# Fitting a nanobody to a YybH family protein

An arginine projects from a helix of the target, a YybH family protein from Nocardioides, placing a positive charge among mostly nonpolar neighbors. We follow a nanobody (VHH) directed at this site, comparing each candidate with the current lead. All structures here are predicted, and all effects on binding are computed from them rather than measured.

Target sequence: MNDLPDTEQSAVAAVSLAWKAAYNARDVEAVAALYNDDAVLSVPGMPHLQGRGAIADFFRARIELAAGADLRVEDVPLGPVVVSGDLAWQWQTFEMVHGTKGVVGNGALCTLFRRVSGSWLIAGDISNLAEPRVDLYAHVAALP

Starting nanobody: EVQLVESGGGLVQAGGSLRLSCVASGIILRLMQVAWYRQPPGNERDWVATIIATLTLYADSVKGRFTVSRDNAKNTLYLQMNSLEPEDTATYYCWDFFLNIWGQGTLVTVSS

Predicted structure:
């Protein structure tokens, strides 16, 4: 009775919020724990990754880059969480934000979720960059 | 201006080795996600390897034969290619994900 559709939508959205908080806190293990053990990650510039272990390795590297370049992620829902049984998805936009230079890049992602043993986890994650702001991003990566 | 420049290509016999270089200017390479791609004659570009911080990833076709490394003092990415086969013949490019920029490429020809 207490698991109404909007209650499940909130539970799924909480996973996305936990992901952002963990990523920006540079907590690799917390990010990885939000993925199913057989999850798939598809990000631009490389083939897809399969499994929580490979995904953890990727985020360890990406978080190291982000910390070194003083970048964090902000995200905003692009549409509602859609829940159907034990599956859900959500479209979002994201921004890469530099500590003093503001937004230096953005993109969109779709996150797929699966409920397993009562808990929602990320089953898959696919993203792209919008038309890259090459001129703006170069300022973040430029030699001092 | 930001540039990536590949070098080190050439003609080599099957079983031989080459080391390719990708020199970056205008950016700090170690803060970037950089990949090697190759384009065989008459074909599409294929992913070869990616480096993100200390994480390296390889296409199945080159695992165990190719190694990516970086020299931060020289702002240079390397691709060490061992046990070369004729199907490794291609123009090799380095590519930066964040800026979406490509080098001009360096040709590798592996003779049988």
């Amino acid at each position: 009775m207490n698991d109404l559709p909007d209650t499940e939508q909130s539970a799924v959205a909480a996973v996305s919020l936990a992901w952002k908080a963990a990523y920006n806190a540079r907590d690799v293990e917390a990010v990885a724990a939000l993925y199913n053990d057989d999850a798939v990650l598809s990000v631009p510039g490389m083939p897809h990754l399969q499994g929580r272990g490979a995904i953890a390795d990727f985020f360890r590297a990406r978080i190291e880059l982000a910390a070194g370049a003083d970048l964090r992620v902000e995200d905003v829902p692009l549409g509602p969480v859609v829940v159907s049984g034990d599956l859900a998805w959500q479209w979002q936009t994201f921004e890469m934000v530099h500590g003093t230079k503001g937004v230096v890049g953005n993109g969109a992602l779709c996150t797929l979720f699966r409920r397993v043993s009562g808990s929602w986890l990320i089953a898959g994650d696919i993203s792209n960059l919008a038309e890259p702001r090459v001129d703006l991003y170069a300022h973040v990566a430029a030699l001092p | 201006e930001v540039q990536l420049v590949e070098s080190g290509g050439g003609l080599v016999q099957a079983g031989g080795s080459l080391r390719l270089s990708c020199v970056a200017s205008g950016i700090i390479l170690r803060l970037m996600q950089v990949a090697w791609y190759r384009q065989p004659p008459g074909n599409e570009r294929d992913w070869v390897a990616t480096i993100i911080a200390t994480l390296t990833l390889y296409a199945d076709s080159v695992k165990g034969r190719f190694t990516v490394s970086r020299d931060n003092a020289k702002n240079t990415l390397y691709l060490q290619m061992n046990s070369l086969e004729p199907e490794d013949t291609a123009t090799y490019y380095c590519w930066d994900f964040f800026l979406n920029i490509w080098g001009q490429g360096t040709l590798v020809t592996v003779s049988s």

Numbering runs sequentially along each chain and follows no antibody scheme. The arginine is the target's R62. Mutations are always in the binder.

## Q33L and T50V

In CDR1, Q33 hydrogen-bonds to the target's R62, while T50 in CDR2 grazes the target's G45 and M46. Together, Q33L and T50V render the binder much less sticky in the prediction. No reliable pose emerges. Both mutations remove a polar group, and losing the bond to R62 may matter, but their effects cannot be separated.

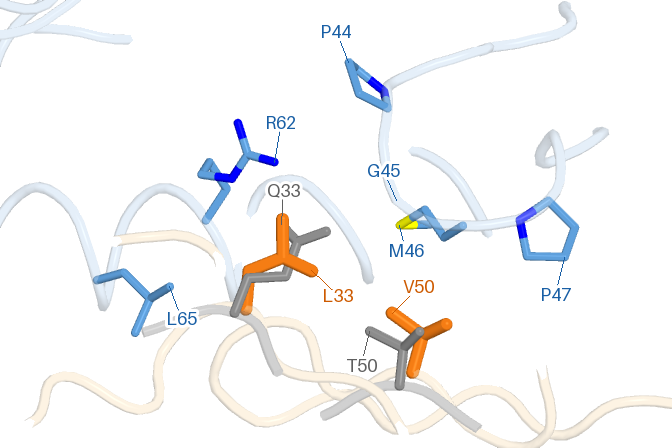
Q33L and T50V, laid onto the earlier pose near target G45, M46 and R62, with old side chains gray, new ones orange and target residues blue. Only one of the repeated predictions is pictured each time, with dashes for its possible hydrogen bonds; a bond that most other predictions lack is treated as absent in the text.

## W95Y

W95 in CDR3 rests against the target's G45. Honestly, the W95Y mutant looks like a big step backward in the model, which cannot place it with confidence. Glycine leaves the backbone exposed, and tryptophan's broad double ring probably covers it better than tyrosine can.

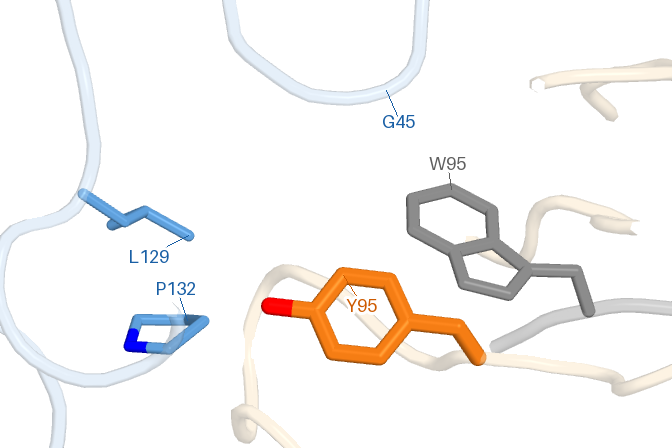
W95Y beside target G45, L129 and P132.

## I52V

I52 in CDR2 nestles among F58, A61 and L65 on the target helix. The I52V variant's predicted affinity is far lower than the current lead's, and its docking is uncertain. Valine is just one carbon smaller, which suggests that this hydrophobic patch needs a close fit.

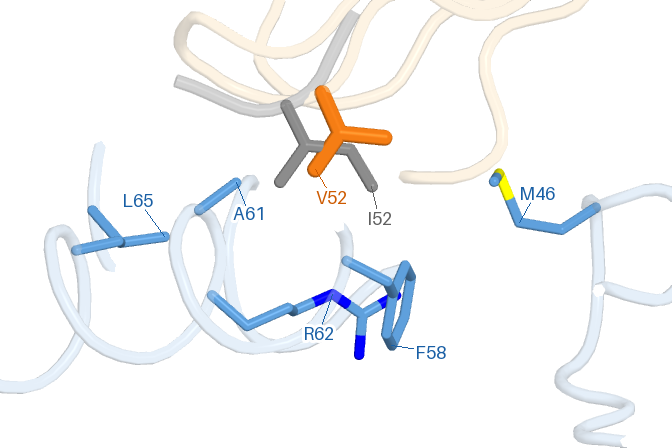
I52V near target F58, A61 and L65.

## I28V and Q33E

I28 in CDR1 touches the target's A142 and L143 and shares a backbone hydrogen bond with A141. Q33 has its hydrogen bond to R62. Checked in silico, I28V with Q33E looks like an upgrade and becomes the current lead.

V28 lies against A141, and E33 forms a salt bridge with R62. Glutamate keeps glutamine's reach while adding a complementary charge. That is the likelier source of the gain, though V28 may contribute.

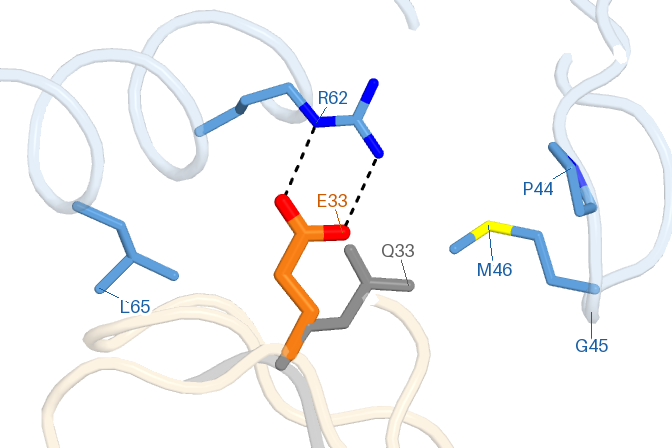
Q33E facing target R62 and L65.

## F97G

F97 in CDR3 contacts the target's P44 and L129. Variant F97G behaves as a compromised binder in the model. Glycine only brushes L129, so the cost probably comes from the missing ring, perhaps with added loop flexibility.

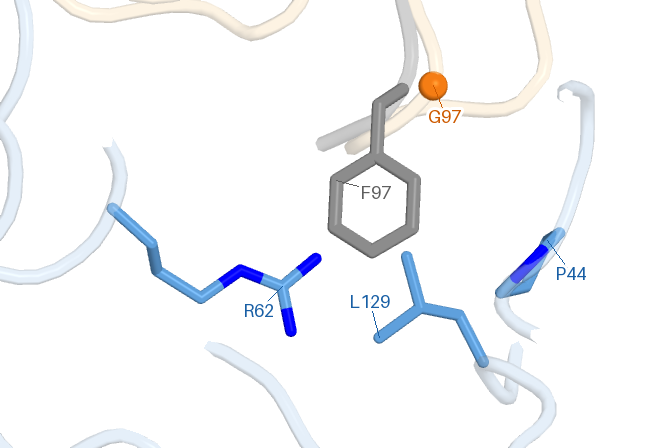
F97G near target P44, R62 and L129.

## I52L and F98I

I52 meets the target's F58, A61 and L65, and F98 in CDR3 meets its M96 and Y137. With I52L and F98I in place, the target is predicted to be engaged far worse than by the current lead.

L52 keeps the old partners and adds R62, but I98 trades both of its partners for the target's L71. The binder's A53 also loses the target's E64. Giving up an aromatic contact with Y137 could be part of the cost.

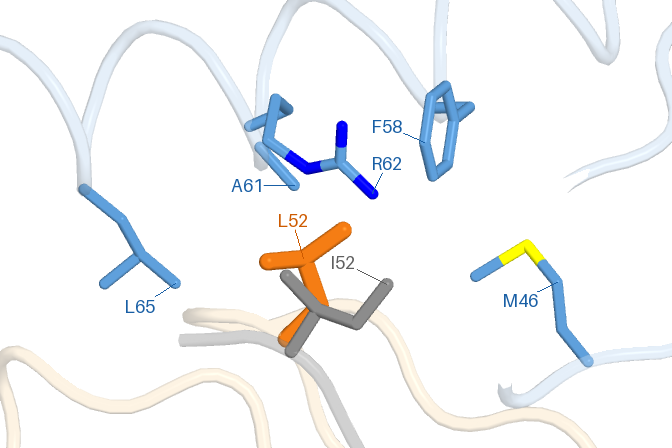
I52L among target F58, A61, R62 and L65.

## I52L

Here the isoleucine against the target's F58, A61 and L65 changes alone. I52L renders the modelled binder less sticky, though the drop is smaller than with F98I alongside it.

L52 again reaches R62, and the binder's L55 gains the target's F58, while A53 loses L65. Leucine has isoleucine's size but branches differently. Taken with I52V, this suggests that both size and shape count here.

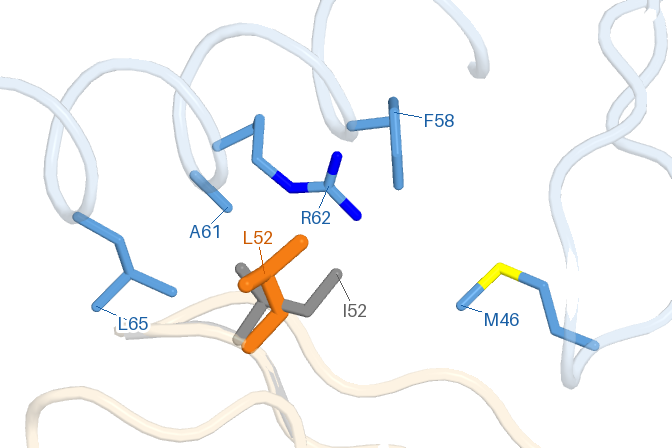
I52L with target M46, F58, A61, R62 and L65.

## L55V and F97Y

L55 in CDR2 leans on the target's D57 and A61, and F97 on its P44 and L129. Honestly, the L55V and F97Y mutant looks like a major predicted setback. It has no dependable pose, so the contacts cannot tell us whether the shorter side chain, the added hydroxyl or their combination is responsible.

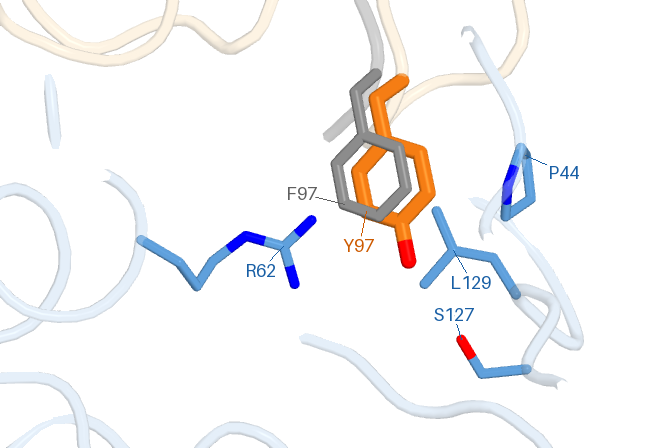
F97Y near target P44, R62, S127 and L129.

## E33Q and L99Q

E33 holds the salt bridge to R62, while L99 in CDR3 touches the target's V134 and Y137. Seemingly, the computed affinity with E33Q and L99Q is far below the current lead's.

Q33 returns to a hydrogen bond with R62, and Q99 keeps Y137 but exchanges V134 for D135. The candidate gives up both a charge pair and a hydrophobic contact, and either loss could hurt.

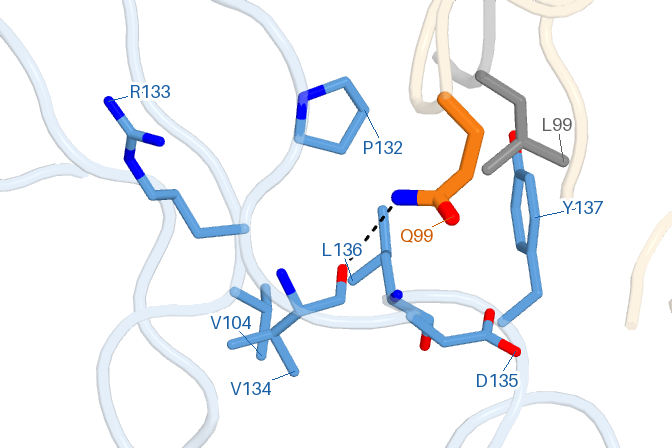
L99Q beside target V134, D135 and Y137.

## R30P and L57S

R30 in CDR1 skims the target's L65, and L57 in CDR2 lightly touches its M46 and L49. Checked in silico, R30P with L57S looks like a severe downgrade.

P30 makes no lasting contact, S57 only grazes M46, and the pose shifts. The binder's L29 gains the target's V104, and M32 gains L65 and A69. Meanwhile, A53 loses A61 and E64, and L55 loses D57. Proline may reshape CDR1 and draw CDR2 off the helix, although the serine could share the blame.

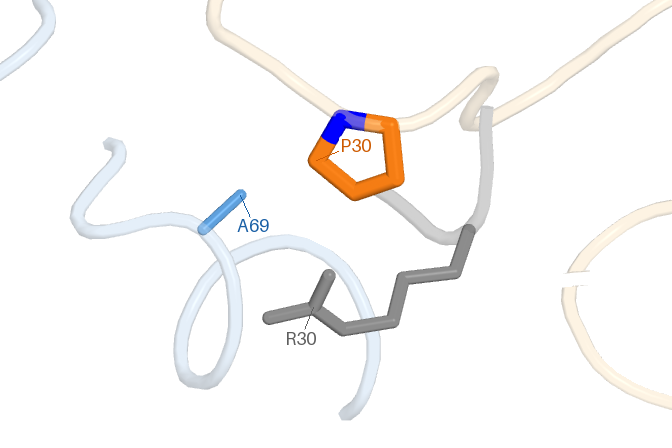
R30P near target A69, with the old binder laid onto the new pose.

## E33W and T50Y

E33 pairs with R62, and T50 makes faint contact with the target's M46. The variant carrying E33W and T50Y behaves as a badly compromised binder in the prediction, with no trustworthy pose. It removes the acid, and its two large rings may also crowd the interface.

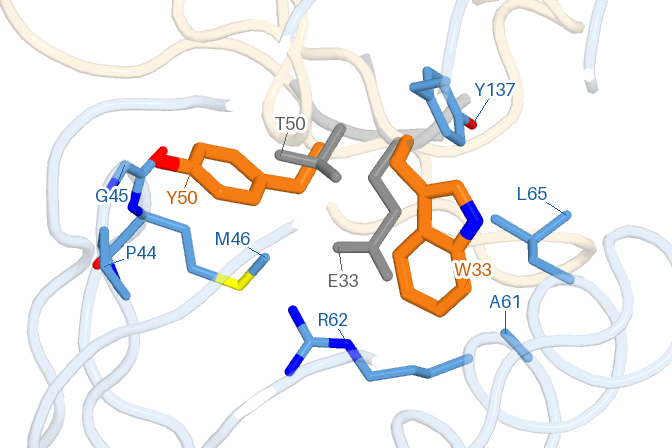
E33W and T50Y, laid onto the earlier pose near target G45, M46, R62 and L65.

## L99V and N100Y

L99 lies against the target's V134 and Y137, and its CDR3 neighbor N100 brushes P132. With L99V and N100Y in place, modelled engagement is far worse than the current lead's. The binder finds no clear placement. Valine may fall short of its partners, or tyrosine may not fit.

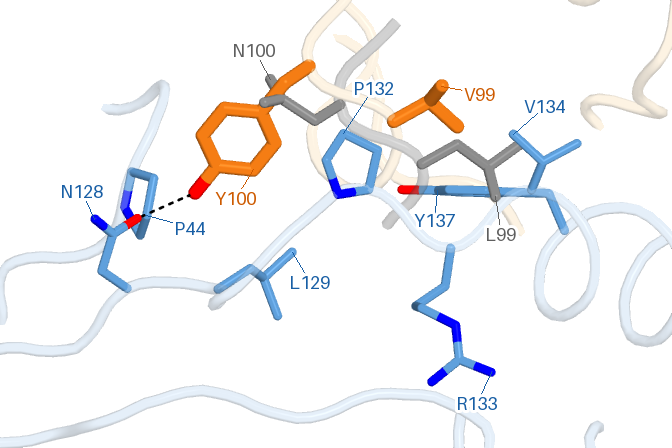
L99V and N100Y near target P132, V134 and Y137.

## M32L and T54D

In the current lead, M32 of CDR1 only grazes the target's L65, and T54 of CDR2 has no consistent partner. M32L and T54D render the binder stickier in the prediction, and this candidate becomes the current lead.

L32 lightly touches L65 and A141, while D54 sits near the target's E64, a like charge that would ordinarily repel it. These contacts do not explain the gain, and neither mutation can be credited alone.

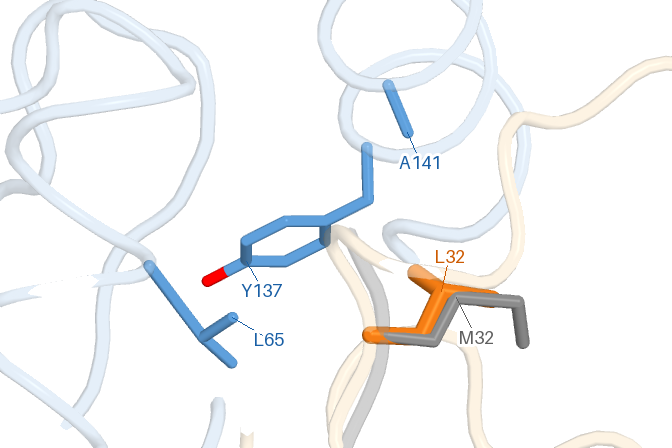
M32L near target L65, Y137 and A141.

## F97Y

F97 contacts the target's P44 and L129. This time F97Y comes without L55V, in a binder carrying L32 and D54. Honestly, the mutant looks like a predicted improvement, and it takes over as the current lead.

Y97 keeps both partners and adds R62. Elsewhere, the binder's V2 gains the target's V134, E33 gains L65, and L31 forms a hydrogen bond involving backbone with Y137. Tyrosine plausibly preserves the ring's fit while offering a polar tip to the arginine. This casts suspicion on L55V in the earlier pairing, though the background has also changed.

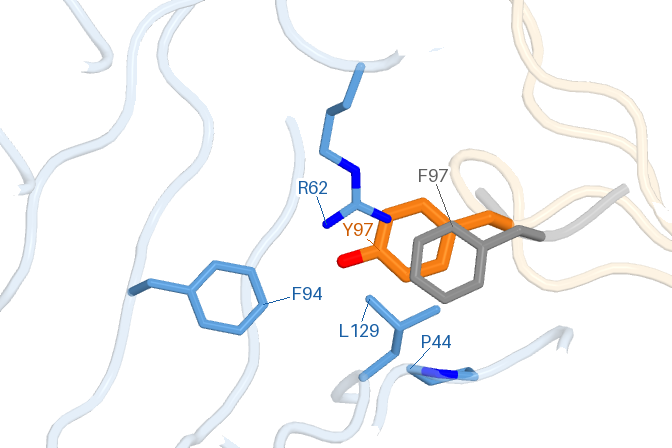
F97Y among target P44, R62, F94 and L129.

## L57F

L57 now rests on the target's M46. The L57F variant's affinity is predicted to be lower than the current lead's.

F57 touches both M46 and L49, and the binder's W95 gains L129, but the new contacts of V2, L31 and E33 disappear. The larger ring may nudge the binder out of its preferred seating.

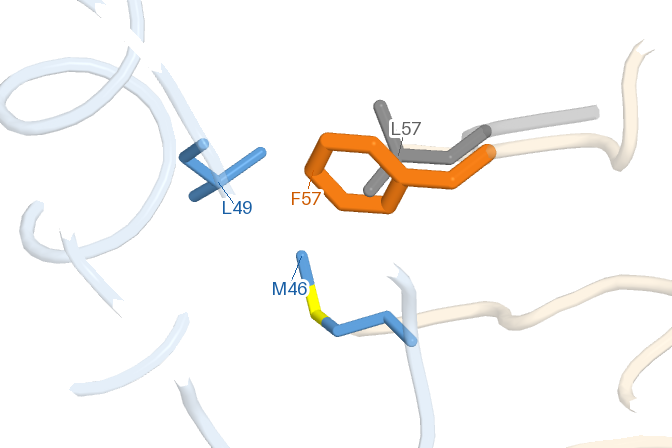
L57F beside target M46 and L49.

## G26L and I27L

In CDR1, G26 skims the target's A142 and L143, and I27 contacts its A138 and A141. Checked in silico, G26L with I27L looks like a wash, so the current lead stays.

Neither leucine holds a steady contact. The binder's W95, F98 and L99 gain the target's L129, L71 and V140, respectively, which may compensate. The same V2, L31 and E33 contacts vanish as with L57F, so their loss need not be costly in itself.

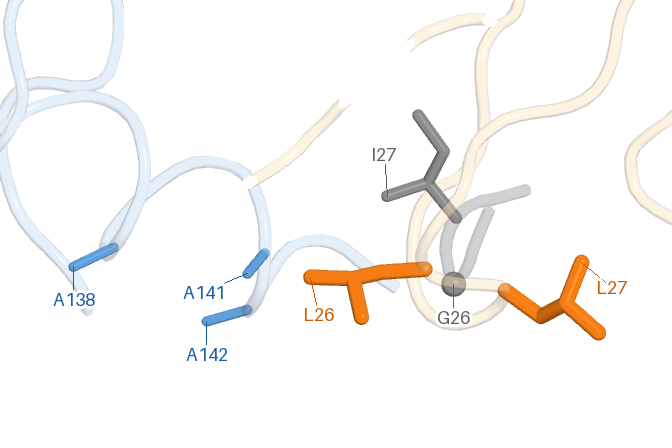
G26L and I27L near target A138, A141 and A142.

## L31A and Y97R

L31 touches the target's G68 and A69 and has its hydrogen bond with Y137. Y97 meets P44, R62 and L129. The L31A and Y97R variant behaves as a much poorer binder in the model, without a credible pose. Alanine sheds hydrophobic surface, and arginine replaces a ring with positive charge near R62. Either could be responsible.

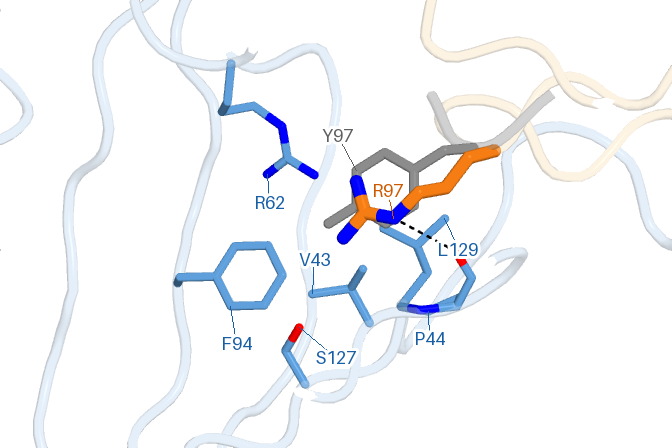
Y97R near target P44, R62 and L129.

## W95L

W95 covers the target's P44 and G45. With W95L in place, the target is predicted to be engaged far worse than by the current lead, and the pose is unresolved. As with tyrosine, the smaller side chain probably cannot replace tryptophan's wide, flat face.

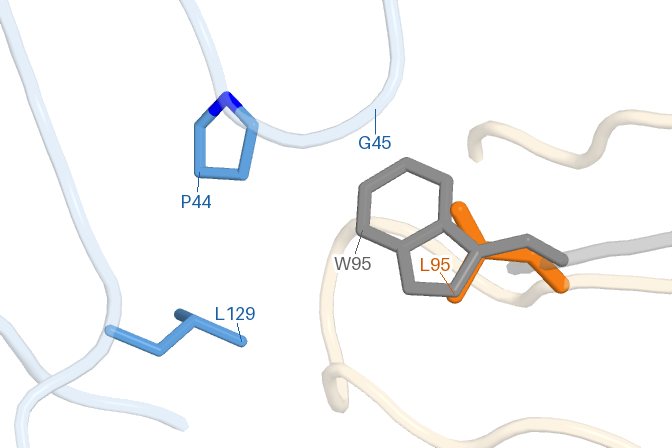
W95L beside target P44, G45 and L129.

## What this target wants from a binder

The best design carries I28V, M32L, Q33E, T54D and F97Y. Its predicted binding is far better than the starting nanobody's, and its modelled interface is confident.

Final nanobody: EVQLVESGGGLVQAGGSLRLSCVASGIVLRLLEVAWYRQPPGNERDWVATIIADLTLYADSVKGRFTVSRDNAKNTLYLQMNSLEPEDTATYYCWDYFLNIWGQGTLVTVSS

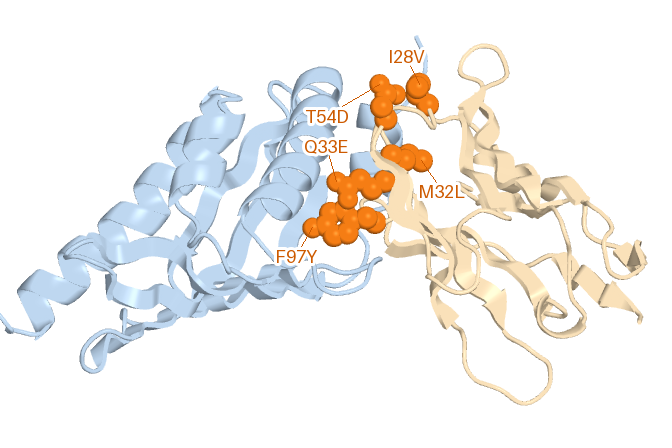
The whole final complex, with the target pale blue, the binder pale orange and side chains that differ from the start as orange spheres.

Around the target's R62, the predictions favor glutamate at binder position 33 for a salt bridge and tyrosine at 97, which also spans P44 and L129. They favor tryptophan at 95 over the target's P44 and G45, and isoleucine at 52 against F58, A61 and L65. Leucine at 57 suits M46 better than phenylalanine does.

Evidence from paired mutations is less direct, but supports keeping the binder's hydrophobic L31 and L55 against the helix carrying R62, and F98 and L99 against the target's Y137. V28, L32 and D54 are carried forward without individual proof of benefit, while positions 26 and 27 appear more tolerant.

The predictions argue against shrinking position 95, removing the ring at 97, or altering the size or branching at 52. More tentatively, they discourage losing the acid at 33, crowding positions 33 and 50, or placing proline at 30. Even a conservative mutation can carry a large predicted cost at this site, and an added contact does not guarantee a better design.